# Tuning a minibinder against a DUF600 protein

A tryptophan on one of the target's helices, with a phenylalanine one turn away, was the landmark of this site. Acidic side chains flanked the pair, and a histidine lay in a separate patch near the C-terminus. The target was a DUF600 domain-containing protein from Eubacteriales, possibly just one domain of it, and the binder was a helical miniprotein of 88 residues.

Target sequence: MYNITQEMKNKIQEMDEKIFKQWDYLKKAIPRIIHWSKKNNCKIYNIECVAQFGMSVDIYIFYKTDKELNIYKESNIIDLTKEAVMNILTEIGYVEEFNDKVRFSFDSDENVQRKYLGNYGLRLHDD

Starting binder: MKEEIEELSENPKKFNKAADELVEMLEKTGKTFEELIEILEKEGVSPRYLEMLKEEKKKDPKNGFGNGIRKYRAILGFELLAEILEKL

Backbone model:
């Protein structure tokens, strides 16, 4: 029943090219975001960016421990981190070319190890 | 079909489920990472996507292949996922 026409293949290819360009920007942003976090004493342990078809992006920030995560959630560090990410995306040209539709999620590596046995992909899909 | 693809491409939860099913089926084959990459290449998966999967495998040898498919599923597209699932 699933006949894929040439027209449908062309549309998929066009969409893929836009998403690849999003990923190119995100790959440039990640090292800058990590550098900012180290400089500001809120070191990010792992960061994952997931581009969506609607040209929005989900950015998952993982701190090493539950303790760090809880401390940062009770302070202004979460808001400062979101602001830094948006500033970086603006500086590199991402926001101008795409948009500022970013959804943030904050978690810890300890939670990923505990609940997902270290499998970050399963954590990203459980949101 | 066109409407379904557009709906699924803008509905991450449905697309996540398709990607999870693909990963599960590929892992059940018992094939090596290299064999799986060859299958995806024969099915027309773009070289850029394959390189991203290889990078994820290097980053996490245990989970990276599946995580790459889950993380980058938007690039793969629902139609290609469905074709691969039918042939497995």
């Amino acid at each position: 029943m699933y006949n894929i026409t040439q027209e449908m293949k062309n549309k998929i290819q066009e969409m893929d090219e836009k998403i690849f360009k999003q990923w190119d920007y995100l790959k440039k942003a990640i090292p800058r975001i990590i550098h900012w976090s180290k400089k500001n004493n809120c070191k990010i342990y792992n960061i994952e960016c997931v581009a969506q078809f609607g040209m929005s992006v989900d950015i998952y920030i993982f701190y090493k421990t539950d303790k760090e995560l809880n401390i940062y959630k009770e302070s202004n560090i979460i808001d400062l981190t979101k602001e830094a990410v948006m500033n970086i995306l603006t500086e590199i040209g991402y926001v101008e070319e795409f948009n500022d539709k970013v959804r943030f999620s904050f978690d810890s590596d300890e939670n990923v190890q505990r609940k997902y046995l270290g499998n970050y992909g399963l954590r990203l899909h459980d949101d | 079909m066109k409407e379904e693809i557009e709906e699924l491409s803008e509905n991450p939860k449905k697309f996540n489920k398709a990607a999870d099913e693909l990963v599960e089926m590929l892992e059940k084959t018992g094939k090596t990472f290299e064999e799986l990459i060859e299958i995806l290449e024969k099915e027309g998966v773009s070289p850029r996507y394959l390189e991203m999967l290889k990078e994820e495998k290097k980053k996490d040898p245990k989970n990276g292949f599946g995580n790459g498919i889950r993380k980058y599923r938007a690039i793969l597209g629902f139609e290609l996922l469905a074709e691969i699932l039918e042939k497995l």

All structures and effects on binding here were computed, and none was checked by experiment. A script chose the mutations and applied each set to the best design so far, called the template. Mutations always refer to the binder.

## Design 1: F15S, K71E and R73H

Combining F15S, K71E and R73H weakened the modelled interaction, and no reliable binding arrangement emerged. In the template, F15 in helix 2 had rested against target F53, while K71 in helix 5 lay against target W23 and formed a salt bridge with target E48. Loop residue R73 had only grazed the target. Removing a ring and putting an acid beside E48 were both plausible costs, but they were not tested separately.

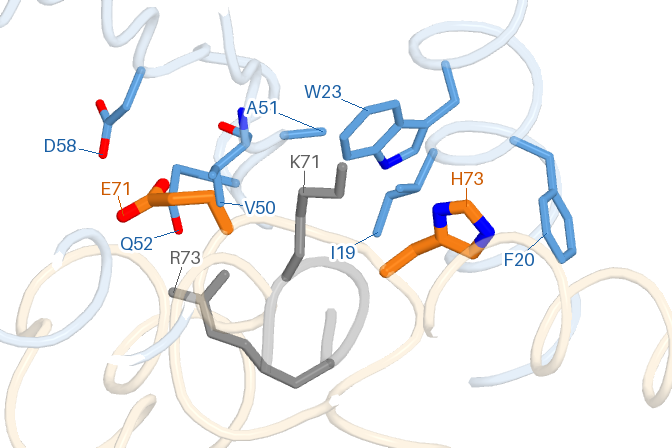
K71E and R73H laid onto the template's pose, with old side chains in gray, new ones in orange, and target residues including W23, V50 and Q52 in blue. Each close-up shows one of several predicted models, with close polar atoms joined by dashes; the discussion ignores those that don't recur across predictions.

## Design 2: E55Y, R70E and I75F

With E55Y, R70E and I75F, the modelled interaction stayed about level, and the template was kept. E55 in helix 4 had brushed target K27, R70 in helix 5 had covered target G121, L122 and H125, and I75 in helix 6 had sat among target D16, I19, F20 and W23. The mutant could not be placed with confidence, so the tie was poor evidence that these mutations were harmless.

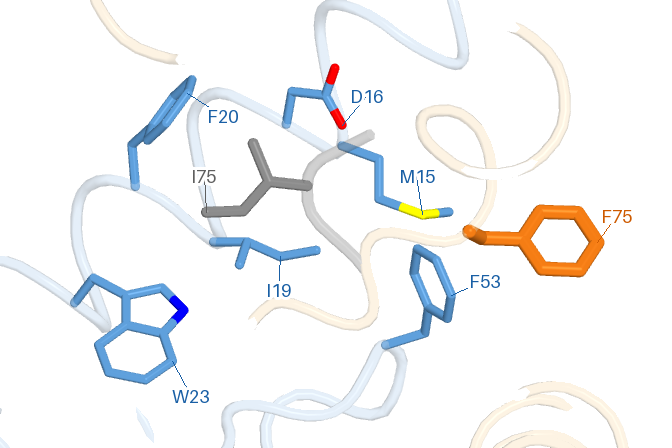
I75F laid onto the template's pose, near target D16, I19, F20 and W23.

## Design 3: N67D, I69L and R70K

The helix 5 mutations N67D, I69L and R70K made the modelled interaction weaker and left the pose uncertain. N67 had hydrogen-bonded to target N119 and the backbone of target G121, whereas I69 had no steady partner. Aspartate lacks asparagine's side-chain donor, and lysine lacks arginine's flat guanidinium group, so either might have fitted this patch less well.

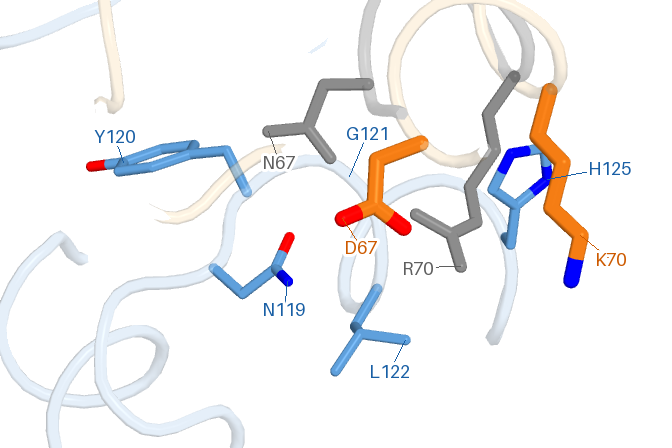
R70K and N67D beside target N119, G121, L122 and H125.

## Design 4: Y72F

On its own, Y72F strengthened the modelled interaction, and this design became the template. The residue, in the loop between helices 5 and 6, leaned on target W23 with or without its hydroxyl. Next door, binder R73 gained a hydrogen bond to target Q52 and contact with target F53, while binder N16 gained a hydrogen bond to target H125. Binder A74 and I75 lost some packing, so the benefit may have come from the loop settling differently.

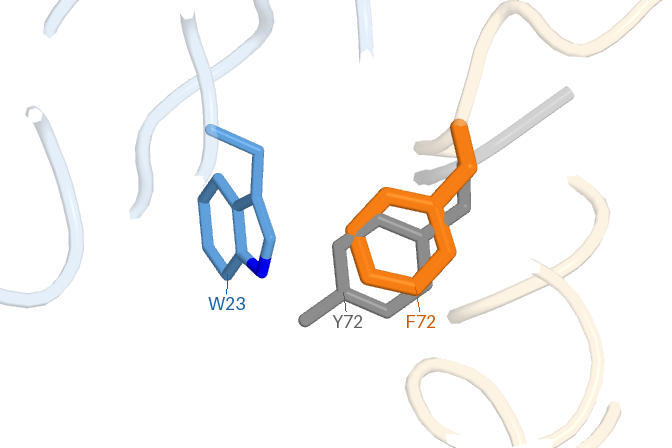
Y72F next to target W23.

## Design 5: A19G, L76M and E83D

The modelled interaction got weaker with A19G, L76M and E83D, and the binder shifted. In helix 6, L76 had spanned target K9, I12 and Q13. Methionine kept only I12 and the backbone hydrogen bond to target D16, while position 83 remained marginal. Glycine at 19 lost a light touch on target H125 and may have loosened helix 2. Binder R73 also let go of target Q52 and F53.

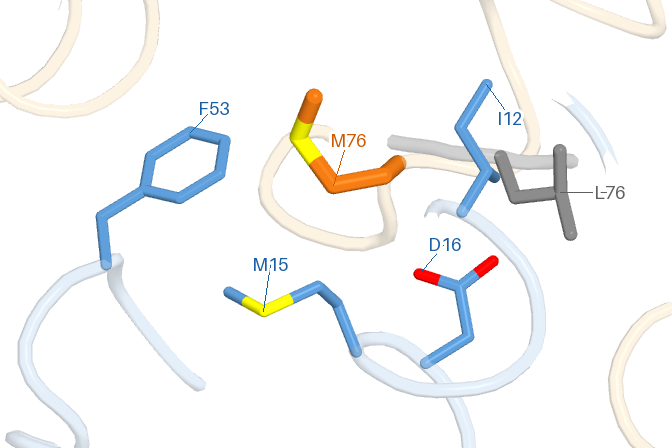
L76M near target I12, M15, D16 and F53, with the old binder laid onto the new pose.

## Design 6: L8Q, R48K and R70I

Together, L8Q, R48K and R70I left the modelled interaction much weaker, with no dependable pose. L8 in helix 1 had only skimmed target F53, but R48 in helix 4 had lain against target F20 and paired with target D24. Lysine preserved that charge with a different shape, and isoleucine at 70 lacked arginine's reach across target G121, L122 and H125. Either arginine replacement could have contributed.

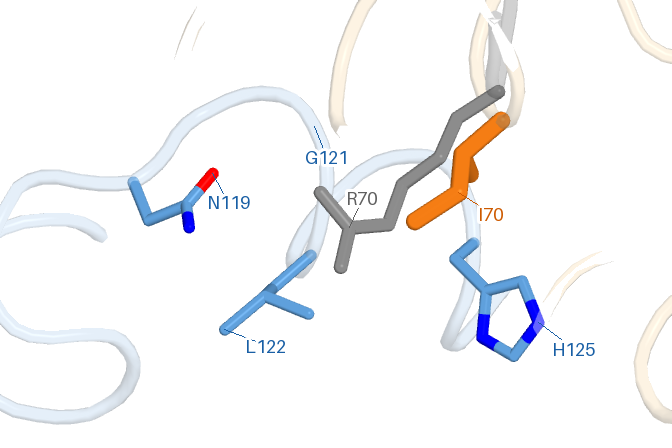
R70I beside target N119, G121, L122 and H125.

## Design 7: M1F, Y49V and E83W

M1F, Y49V and E83W sharply weakened the modelled interaction. The binder's N-terminal M1 had nestled against target Y2, I4 and M8. Y49 in helix 4 had only brushed target F20, as had E83 in helix 6 the target's N-terminus. The new rings might have crowded that end of the site, but there was no trustworthy pose to confirm it.

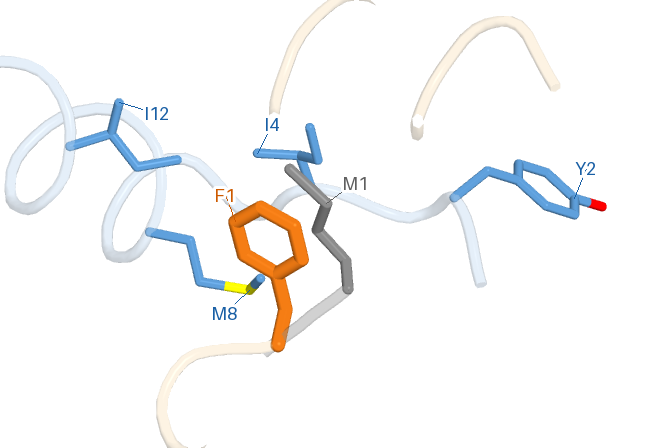
M1F near target Y2, I4, M8 and I12.

## Design 8: M52F and I75L

Pairing M52F with I75L made the modelled interaction stronger, and both were carried forward. In helix 4, F52 met target W23, where methionine had touched both W23 and F20. L75 retained isoleucine's contacts with target I12 and F53 and its backbone hydrogen bond to target D16. Elsewhere, binder N67 regained its hydrogen bond to target N119. Aromatic packing or leucine's different branching could have improved the fit.

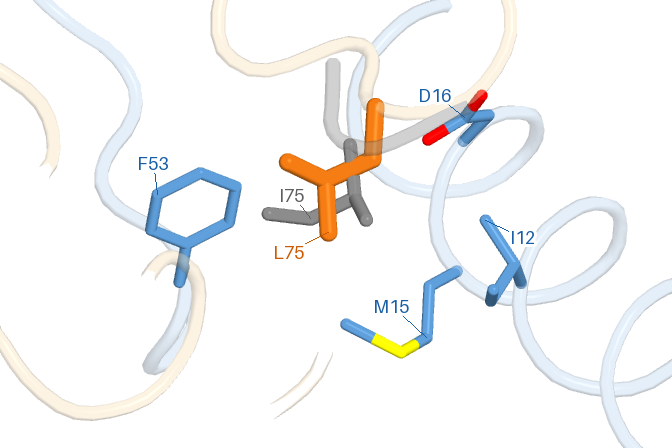
I75L among target I12, M15, D16 and F53.

## Design 9: E10K, A74V and E79I

The modelled interaction became much stronger with E10K, A74V and E79I, all of which entered the template. Loop residue V74 offered target D16 and F20 more nonpolar surface than alanine had, and binder R73 gained contact with target V50. Position 79 in helix 6 traded target M1 for a faint touch on target I12, while position 10 in helix 1 still had no steady partner. These modest changes did not fully explain the gain, though shedding two acids may have suited an acidic site.

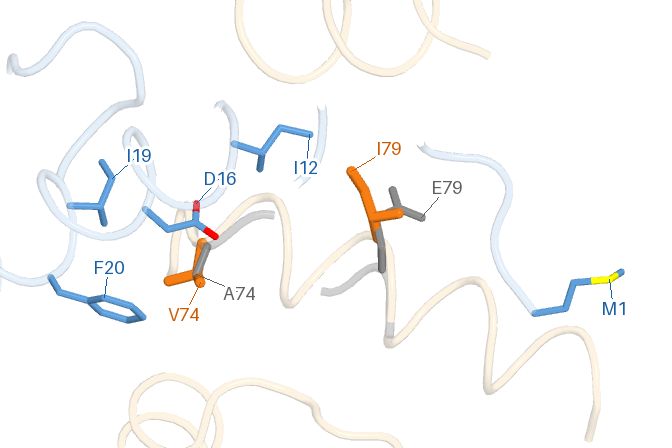
A74V and E79I with target M1, I12, D16 and F20.

## Design 10: I5F and L76F

Introducing I5F and L76F weakened the modelled interaction greatly. In helix 1, F5 pressed against target Y2, I4 and M8, where isoleucine had made only glancing contact. F76 kept leucine's partners and added target I12. The contacts did not explain the loss, although the larger rings may have strained the packing.

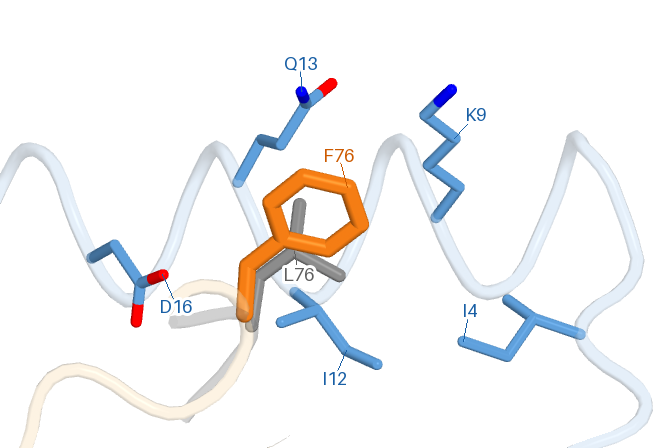
L76F beside target K9, I12, Q13 and D16.

## Design 11: R48E

R48E alone made the modelled interaction far weaker, and the binder could no longer be placed reliably. Arginine had covered target F20 while forming a salt bridge with target D24. Glutamate presumably turned that attraction into repulsion, and here no other mutation shared the blame.

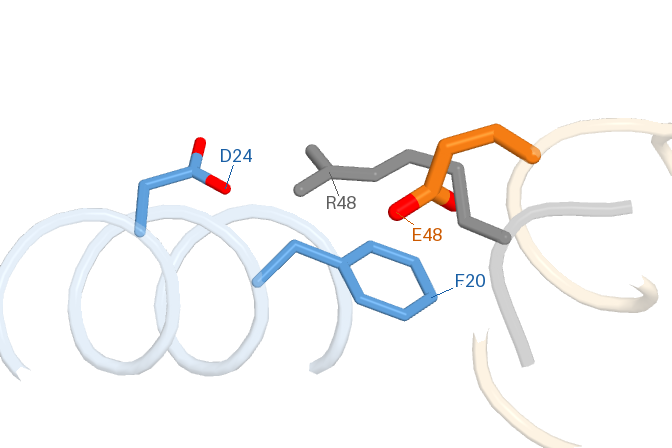
R48E laid onto the template's pose, beside target F20 and D24.

## Design 12: K57Q, G66F and L75M

A weaker modelled interaction followed from K57Q, G66F and L75M. Positions 57 in helix 4 and 66 in helix 5 had no steady target contact before or after. M75 kept leucine's partners and also reached target M15. With no obvious loss at the interface, the cost may have lain in methionine's flexibility or in accommodating a ring where glycine had been.

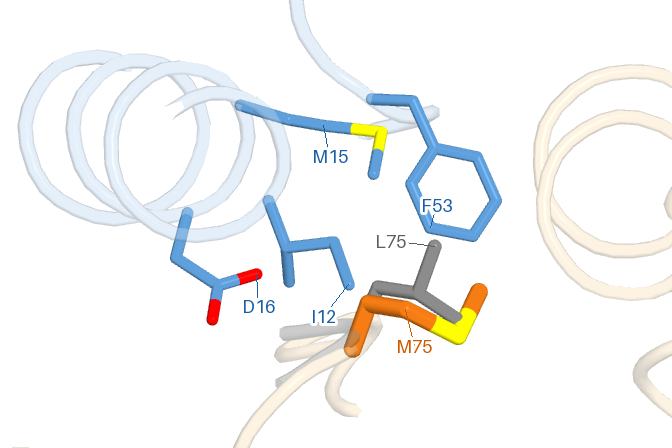
L75M among target I12, M15, D16 and F53.

## Design 13: F52M and R73A

After F52M and R73A, the modelled interaction was much weaker. R73 had stretched across target V50, Q52 and F53 and hydrogen-bonded to Q52, and alanine kept none of this. Binder V74 also slipped off target D16 and F20. M52 still met target F20 and W23 but lost target K27. Truncating the arginine looked the likelier cause, though it was not isolated.

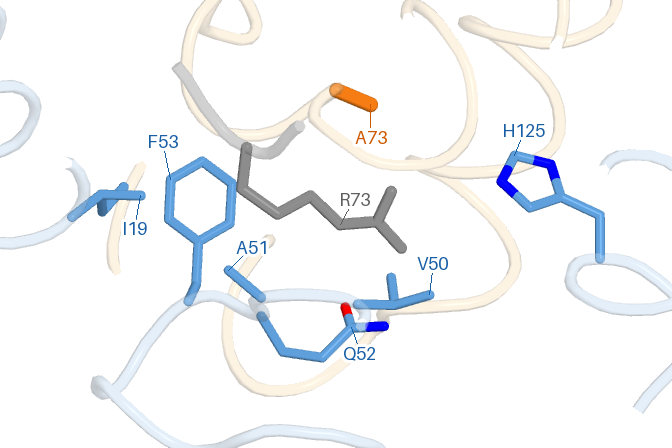
R73A facing target V50, Q52, F53 and H125.

## Design 14: F72M, L75M and G77Y

F72M, L75M and G77Y caused a large weakening of the modelled interaction. Residue 72 moved from target W23 to target F20, and residue 75 lost all steady contact. In helix 6, Y77 reached target I12 and hydrogen-bonded to target D16, which glycine had hardly touched. Because M75 had stayed engaged in design 12, the other mutations probably helped displace it.

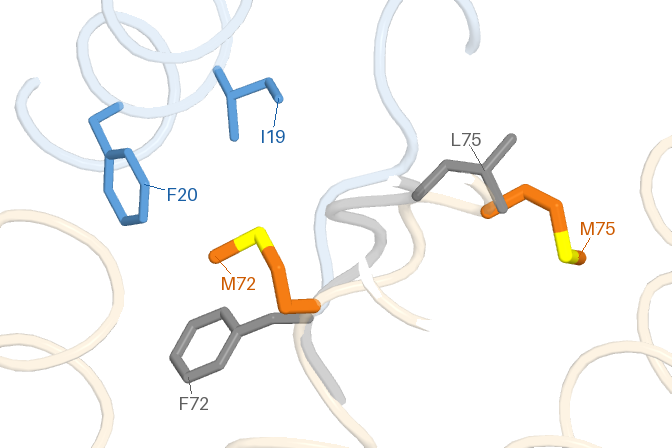
L75M and F72M near target I19 and F20, with the old binder laid onto the new pose.

## Design 15: K59R and N63S

K59R and N63S left the modelled interaction essentially unchanged, and neither was kept. In helix 4, R59 turned lysine's faint contact with target E48 into a salt bridge and hydrogen-bonded to target N46. In the following loop, the shorter S63 gave up most of asparagine's contact with target N119. The effects may have cancelled, or both may have been small.

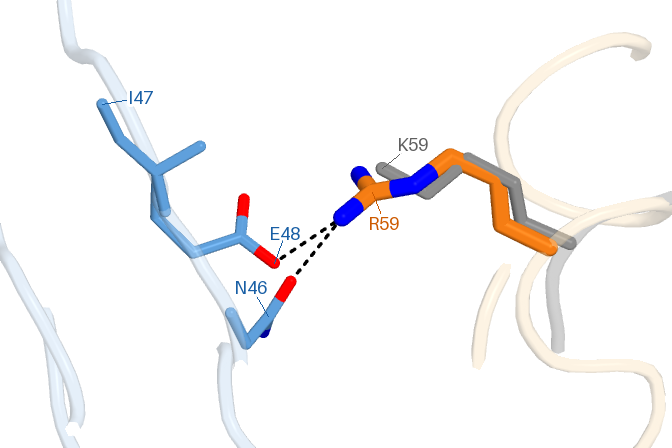
K59R beside target N46, I47 and E48.

## Design 16: S9Y, S46D and F72Y

With S9Y, S46D and F72Y, the modelled interaction grew stronger, giving a new template. In helix 1, Y9 kept serine's contact with target F53, extended to target M15 and hydrogen-bonded to target K11, a plausible use of both ring and hydroxyl. Loop residue D46 settled more firmly against target F20, and binder R48 switched its salt bridge from target D24 to E17. Y72 stayed on target W23. Since this reversed design 4, the other mutations may have supplied the gain.

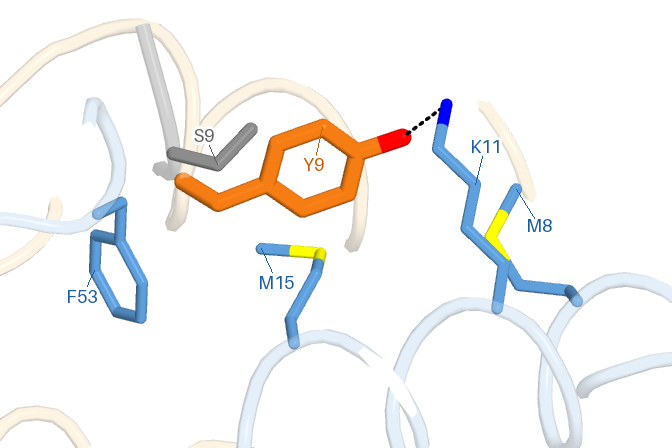
S9Y near target M8, K11, M15 and F53.

## Design 17: L8V, R48K and L75R

The modelled interaction got far weaker with L8V, R48K and L75R. Shortening residue 8 removed its contact with target Y2, and K48 stayed on target F20 but lost the salt bridge to target E17. R75 kept leucine's contacts and added target M15, but probably paid for bringing a charge into nonpolar surroundings.

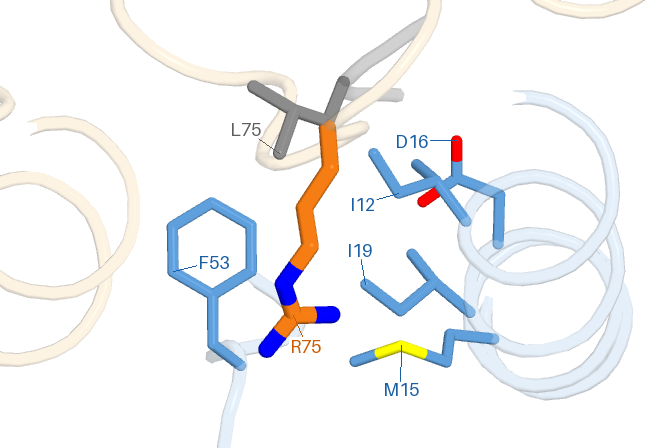
L75R among target I12, M15, D16, I19 and F53.

## The resulting binder

Design 16 was the best overall, with a far stronger modelled interaction than the starting binder. It carried S9Y, E10K, S46D, M52F, A74V, I75L and E79I, with position 72 back at tyrosine.

Final binder: MKEEIEELYKNPKKFNKAADELVEMLEKTGKTFEELIEILEKEGVDPRYLEFLKEEKKKDPKNGFGNGIRKYRVLLGFILLAEILEKL

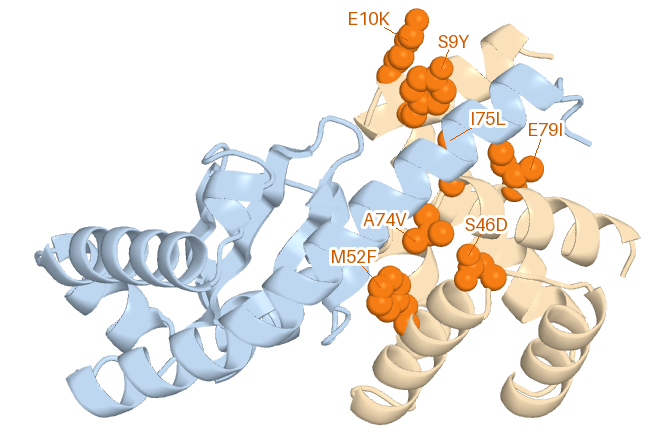
The final complex, with the target in pale blue, the binder in pale orange and side chains that differ from the start as orange spheres.

## What this target wanted from a binder

The predictions favoured an interface centred on binder residues 70 to 76: an aromatic ring at 72 against target W23, arginine at 73 across target V50 and F53, valine at 74 against target F20, and leucines at 75 and 76 whose backbones hydrogen-bonded to target D16. Around these sat phenylalanine at 52 on the target's aromatic pair and tyrosine at 9 by target K11 and M15, while binder N16, D20, N67 and R70 held the target's N119 to H125 patch. Most of these preferences were inferred from grouped mutations or retained contacts.

The models also favoured positive side chains facing the target's acids, most clearly arginine at binder position 48, with K59 and K71 meeting target E48. The firmest thing to avoid was an acid at 48. Lysine there, alanine at 73, methionine at 72, 75 or 76, arginine at 75, and added rings at 1, 5 or 76 appeared only in designs with weaker predicted binding, even when contacts were gained.